# A nanobody interface on a UspA domain-containing protein

## The covered surface

The binder covers a surface where an exposed strand runs beside a helix rich in acidic residues, with hydrophobic side chains along the strand and between the two. The target is a UspA domain-containing protein from Peptoclostridium, possibly represented here by a single domain, and the binder is a 120-residue nanobody.

Target sequence: MDKIRKILIPVDGSDSSDILAGYGRFLAEAFPCEIVLLNVQDIDASDRPSMNIGFGIVEAAKLKIGQLTNSKSRISTRVAFGNPAEVILDIAEDENFDFILICTHGLGATKRFLLGSVTNKVITHSTVPVLILR

Starting binder sequence: QVQLVESGGGLVQAGGSLRLSCAASGSIPSFKIMGWYRQAPGKQREVVATSSKSGSLIYADSVKGRFTISRDNDKNTVDLQMNNLKPEDTADYYCRANVQPGPGKKKTYWGQGTQVTVSS

Predicted structure:
């Protein structure tokens, strides 16, 4: 059965977004997949400027993935307002994602020995497979 | 037995606005996620916007800044305010809600749909 794999890629606009985009492209060229790039904004900032910031982040990541040669793969973007770990976990289960692709660190992370708080919560609570990049 | 009933669809000129409403009736469970999807002729059904019980909002790229979802947990309603409508917004719009009583136990409910047509 030719299953199209559904992959959730949370991005935050940090250097980790470049790493995630590179692996997103690799996966999308290797097999048929639907990539959803997701940015989560603070729930208290659910306004037009925060919407624009969020879509700017996911569009930048989409541009870094670039044009795909695999015609069976596609990329879409989403912006959410809420708690990042909760949103990631909820959407991954609700929309039957095959796995989550996430980095060990996000914005402001300079410590090599610690997971980011969002990544740690996602790993701990996910019922969906998680692929972690360093 | 739960039913999701959409209303508010219709014909509108480009640049106009519509408000879609969805109400649950019957034996209403505790919905985790409620939202709106749409399907244009010859296209796959796509997510427009969703709202979680805790108040999280998720918007698809195609509607960024033009649509606003709102949810009332007490009334079990979810509304979609659509502004600056474009011809490419023409589609059947479906209300969707789910319950997730446990891992792998998701159950999804769909409304019958309401047609939105945006003319040039």

Numbering is sequential along each chain and follows no antibody scheme. All structures and binding changes described here are computed predictions rather than experimental observations.

At the outset, the binder's CDR2 and adjoining framework pair backbone to backbone with target T77, V79 and F81. CDR1 and CDR3 meet the acidic helix around target D90, E93 and D94. Every substitution is made in the binder, and each design is compared with the baseline, meaning the best design up to that point.

## CDR2 along the target strand

Introducing G55V/S56A/Y59V into CDR2 is predicted to lower affinity sharply. In the baseline, binder G55 and S56 graze the region around target F81, while Y59 rests against target M51 and F81 and hydrogen-bonds through its backbone to V79. Valine offers less surface than the ring and may strain a turn built on glycine. No reliable pose emerges, however, and the effects cannot be separated.

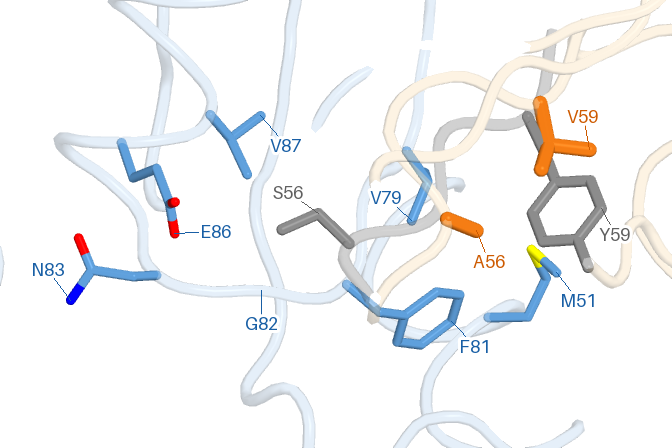
Y59V and S56A are laid onto the earlier pose near target M51, F81 and E86, with old side chains in gray, new ones in orange and target residues in blue. Here and below, any dashes link polar atoms that lie close in one sampled model; the discussion ignores those that don't recur across predictions.

For Y59H/G102R/P103H, the computed call is much worse binding. Histidine puts a smaller, more polar ring where tyrosine meets target M51 and F81. The other substitutions replace a glycine and a proline that only skim target E93 but may shape CDR3. Either change could explain why the model cannot place the binder convincingly.

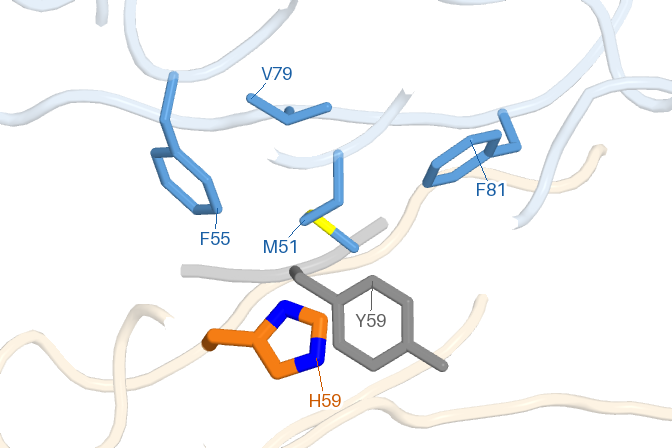
Y59H is shown with target M51, F55, V79 and F81.

In the presence of S56R/L57F/I58V, predicted binding appears greatly diminished. Binder L57 ordinarily pairs with the backbone of target F81, and I58 lies against target R78, A80, V87 and I91. A long arginine at neighboring position 56 might crowd this stretch, but without a dependable pose the cause remains open.

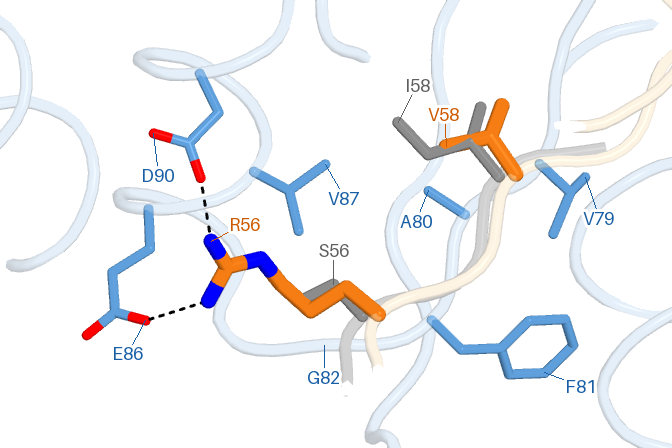
S56R and I58V are shown with target A80, F81, E86 and V87.

There is reason to expect that I28S/S30I/I58V makes binding stronger. Neither CDR1 position, 28 or 30, touches the target consistently before or after. V58 retains the packing against target R78, A80 and I91 but gives up V87. The contacts do not explain the gain, and no single substitution can be credited, although valine evidently fits at 58. All three are carried into the new baseline.

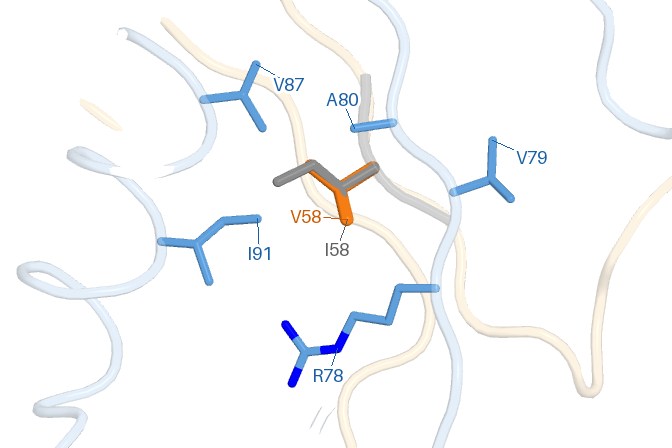
I58V is shown with target R78, A80, V87 and I91.

## The acidic helix and its neighboring loop

Given I33L/S56F/R96G, the model would expect severely diminished binding, and it finds no credible pose. In the baseline, I33 of CDR1 lies against target D90 and D94, and R96 of CDR3 forms a salt bridge with D94. Glycine removes that positive charge, while phenylalanine adds bulk beside the target loop at G82 and N83. Both are plausible causes.

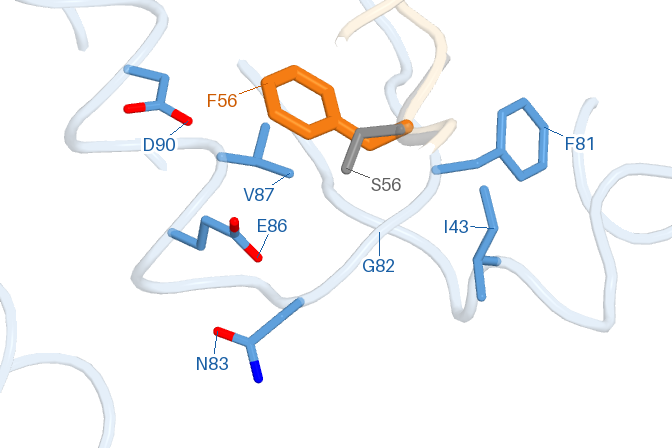
S56F is shown with target F81, G82, N83 and E86.

Introducing K32Y/S52N/N98S is predicted to reduce affinity steeply, leaving the placement uncertain. Binder K32 in CDR1 forms salt bridges with target D90 and E93, which tyrosine cannot reproduce. Serine may be too short to replace the hydrogen bond from N98 in CDR3 to target D94. Binder S52 has no persistent contact, so weaker polar pairing with the helix is the readier inference.

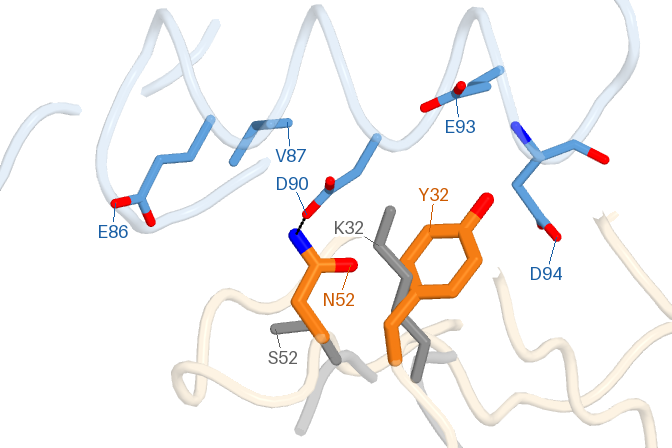
K32Y and S52N are shown with target E86, D90, E93 and D94.

The predicted verdict on S54T/V58L/R96M is much worse binding, with no settled pose. Threonine retains the hydroxyl with which binder S54 bonds to target E86, but adds a branch. Leucine changes the shape presented to target A80 and I91. Methionine approaches arginine in length yet lacks the charge to pair with target D94. Their individual costs are unresolved.

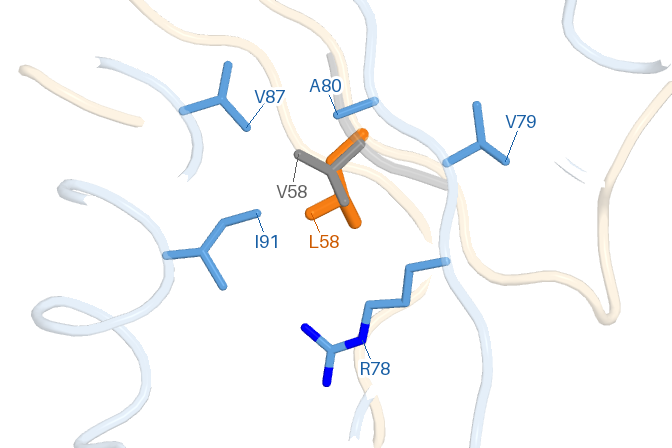
V58L is shown with target R78, A80, V87 and I91.

With L57G/Y59P/K106Y present, modelled binding appears far weaker, and no trustworthy complex results. Binder positions 57 and 59 pair with the target strand, a role poorly suited to flexible glycine or to proline, which lacks a backbone amide hydrogen. Tyrosine also displaces the CDR3 lysine that hydrogen-bonds to target N96 and the backbone of E93 and D94. Both regions may suffer.

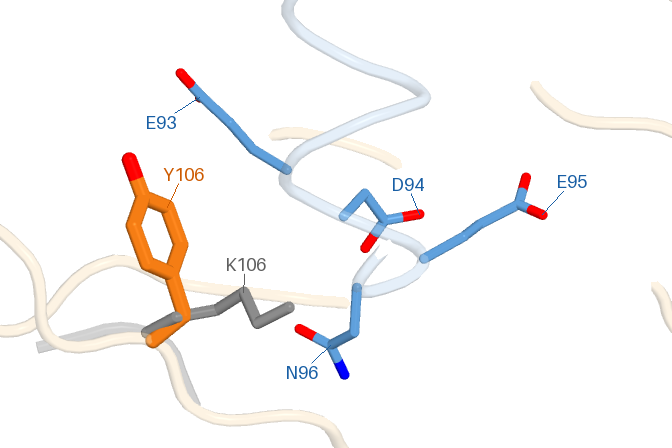
K106Y is laid onto the earlier pose beside target E93, D94 and N96.

There are computed grounds to expect that S54F/S56T/L57Y makes binding much weaker. Phenylalanine cannot supply the hydrogen bond from binder S54 to target E86, and all three substitutions enlarge side chains near the target loop that follows F81. Crowding is a reasonable guess, though no reliable pose is available to support it.

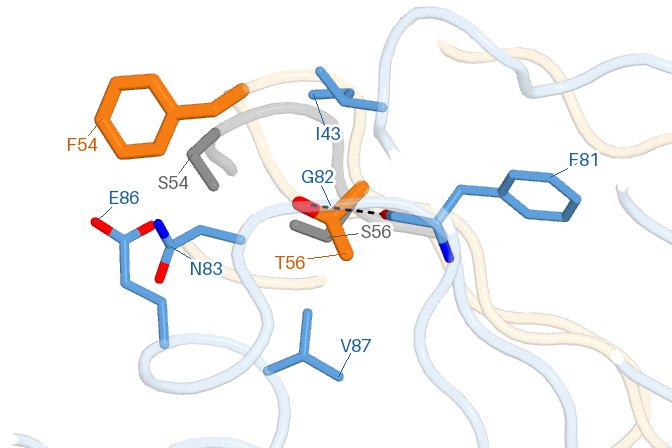
S54F and S56T are shown with target F81, N83, E86 and V87.

## Side chains facing the helix and strand

Given R96N, the model would expect greatly diminished binding. The binder's arginine engages both the carboxylate and the backbone of target D94, whereas the shorter, neutral asparagine makes no lasting contact. Binder I33 also loses its packing on D94, and framework Q44 its hydrogen bond to target R74. This suggests that the arginine helps seat the whole binder, consistent with the designs carrying glycine or methionine here.

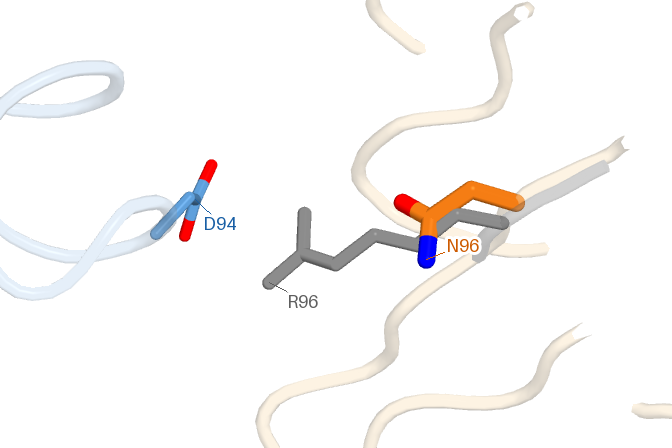
R96N is shown with target D94.

Introducing Y59F is predicted to leave affinity about the same. Phenylalanine preserves both the packing against target M51 and F81 and the backbone bond to V79. The hydroxyl therefore seems dispensable, with the aromatic ring supplying what this hydrophobic patch needs. The baseline keeps its tyrosine.

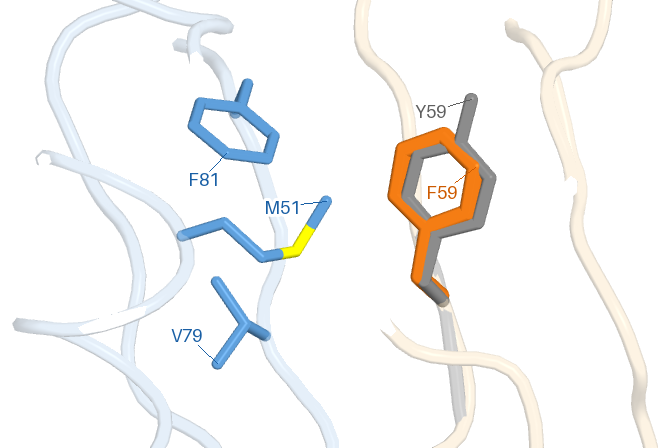
Y59F is shown with target M51, V79 and F81.

For Q100L, the computed call is better binding. The CDR3 glutamine only brushes target E93, whereas leucine settles against D90, E93 and D94. Acidic side chains have nonpolar carbons beneath their charged tips, and leucine probably gains by covering them. Q100L joins the baseline.

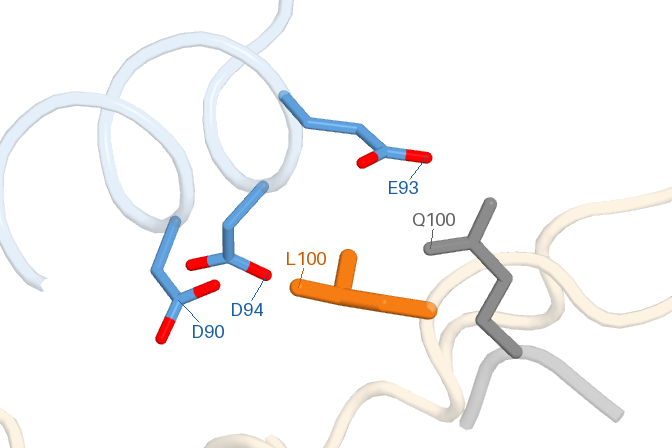
Q100L is shown with target D90, E93 and D94.

In the presence of N98F, predicted binding appears diminished. The binder's asparagine both lies against target D94 and hydrogen-bonds to it, while phenylalanine keeps only the packing. Unlike position 100, this site seems to need a polar partner for the aspartate, and N98 is retained.

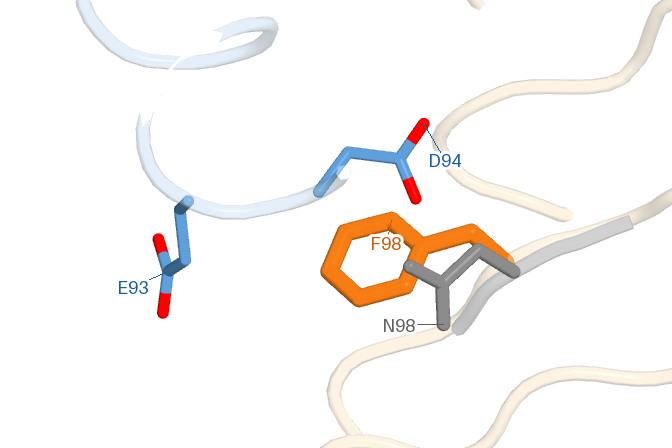
N98F is shown with target E93 and D94.

There is reason to expect that P101R makes binding neither appreciably stronger nor weaker. The CDR3 proline rests on target E93, but arginine merely skims it and forms no salt bridge. Positive charge near the acidic helix apparently brings little unless it is positioned to pair. Proline stays in the baseline.

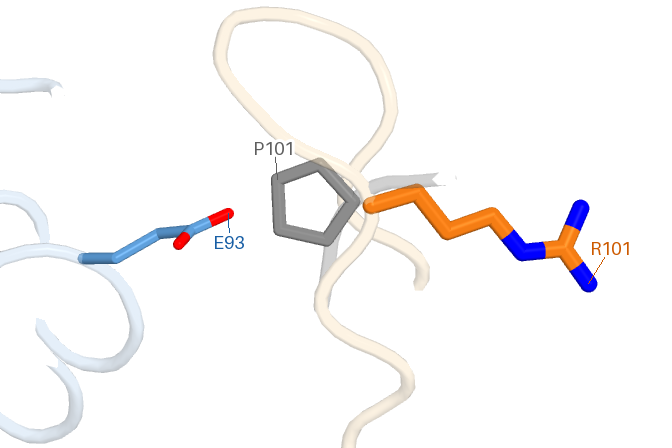
P101R is shown with target E93.

## The CDR2 turn and the CDR3 loop

Given S56F/V58Y/Y59V, the model would expect far weaker binding and offers no convincing pose. Rings replace the small binder side chains beside target G82 and against A80 and I91, while the ring that meets target M51 and F81 is removed. The design plausibly overfills the tight sites and underfills the broad one.

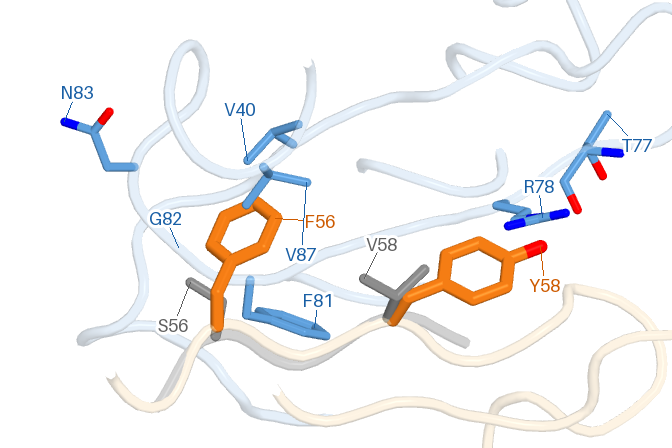
V58Y and S56F are laid onto the earlier pose near target R78, F81, G82 and V87.

Introducing S56G/L57P/Y59K is predicted to lower affinity drastically, with the binder's position left unresolved. Proline at 57 may disrupt backbone pairing with target F81, and lysine brings charge to the hydrophobic patch at target M51. Glycine removes the light contacts of the serine side chain. The design cannot distinguish these effects.

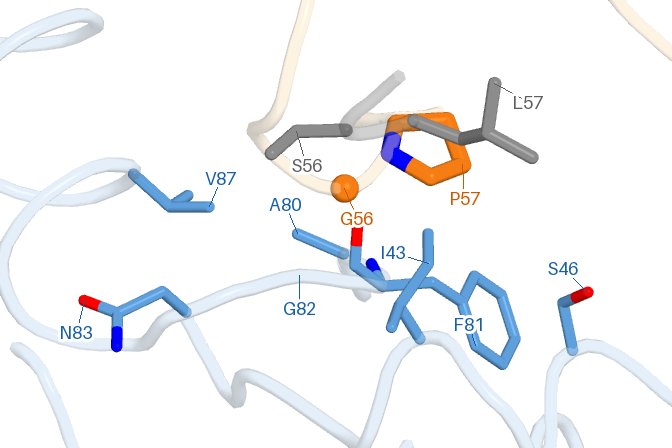
S56G and L57P are laid onto the earlier pose near target A80, F81, G82 and N83.

For S56G alone, the prediction is worse binding. Serine lightly touches target I43, F81, G82, N83, E86 and V87, but glycine no longer reaches N83, E86 or V87. The hydrogen bond from binder S54 to target E86 also disappears. Serine may thus hold the turn in shape, which would fit the poor predictions for the combined designs with alanine, arginine, phenylalanine or threonine here.

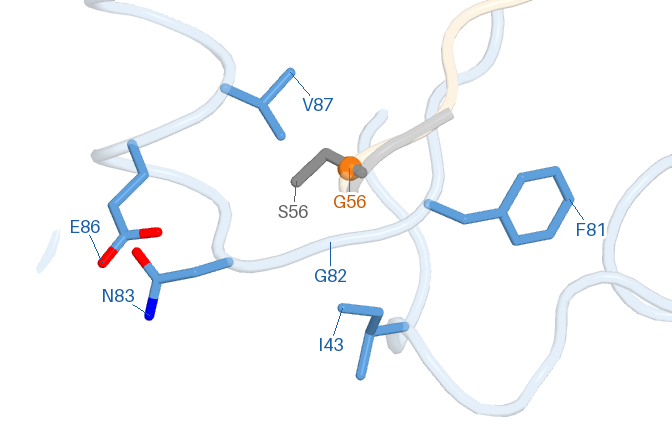
S56G is shown with target I43, F81, N83, E86 and V87.

With G55R/L100Q/P101D present, modelled binding appears greatly diminished, and no dependable pose is found. Restoring glutamine undoes the leucine that covers target D90, E93 and D94, while aspartate puts negative charge beside E93, where repulsion is likely. Arginine may also distort the CDR2 turn, whose glycine just grazes target I43.

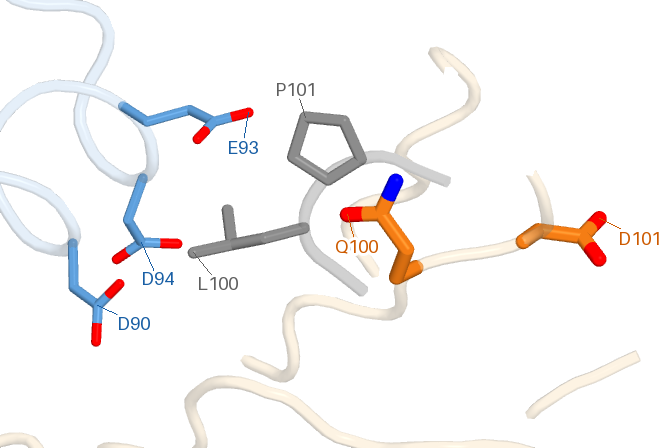
L100Q and P101D are laid onto the earlier pose beside target D90, E93 and D94.

## What the target wants from a binder

The best design overall carries I28S/S30I/I58V/Q100L. It is predicted to bind better than the starting nanobody, with moderate confidence in the modelled interface.

Final binder sequence: QVQLVESGGGLVQAGGSLRLSCAASGSSPIFKIMGWYRQAPGKQREVVATSSKSGSLVYADSVKGRFTISRDNDKNTVDLQMNNLKPEDTADYYCRANVLPGPGKKKTYWGQGTQVTVSS

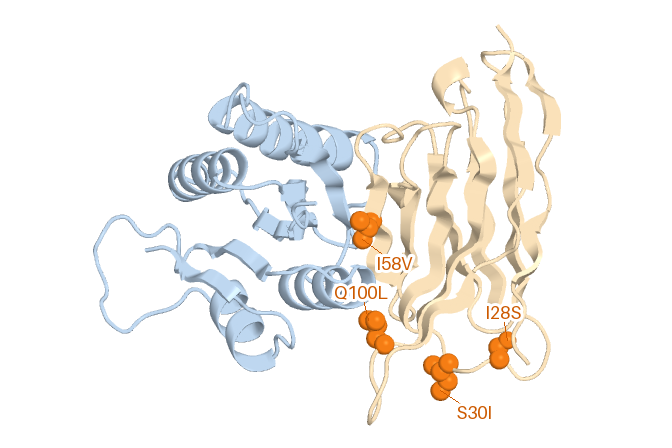
The final complex shows the target in pale blue and the binder in pale orange, with side chains that differ from the start as orange spheres.

Along the target strand, the predictions favor uninterrupted backbone pairing through binder L57, Y59 and D61. Position 59 suits tyrosine or phenylalanine against target M51 and F81, and position 58 a compact, branched hydrophobic residue against A80 and I91. In the preceding turn they favor small residues, particularly serine at 56, with S54 bonded to target E86.

On the acidic helix, they favor arginine at binder position 96 and a hydrogen-bonding asparagine at 98, both directed at target D94, with leucine at 100 covering the adjacent surface. Binder K32 and K106 supply further polar contacts, although neither is tested alone. Position 101 accepts proline or arginine.

The clearest changes to avoid are loss of the arginine at 96, an aromatic replacement for N98 and glycine at 56. On the less direct evidence of combined substitutions, the predictions also disfavor bulk in the CDR2 turn, proline in the paired strand, loss of the hydrophobic ring at 59 and negative charge facing the helix.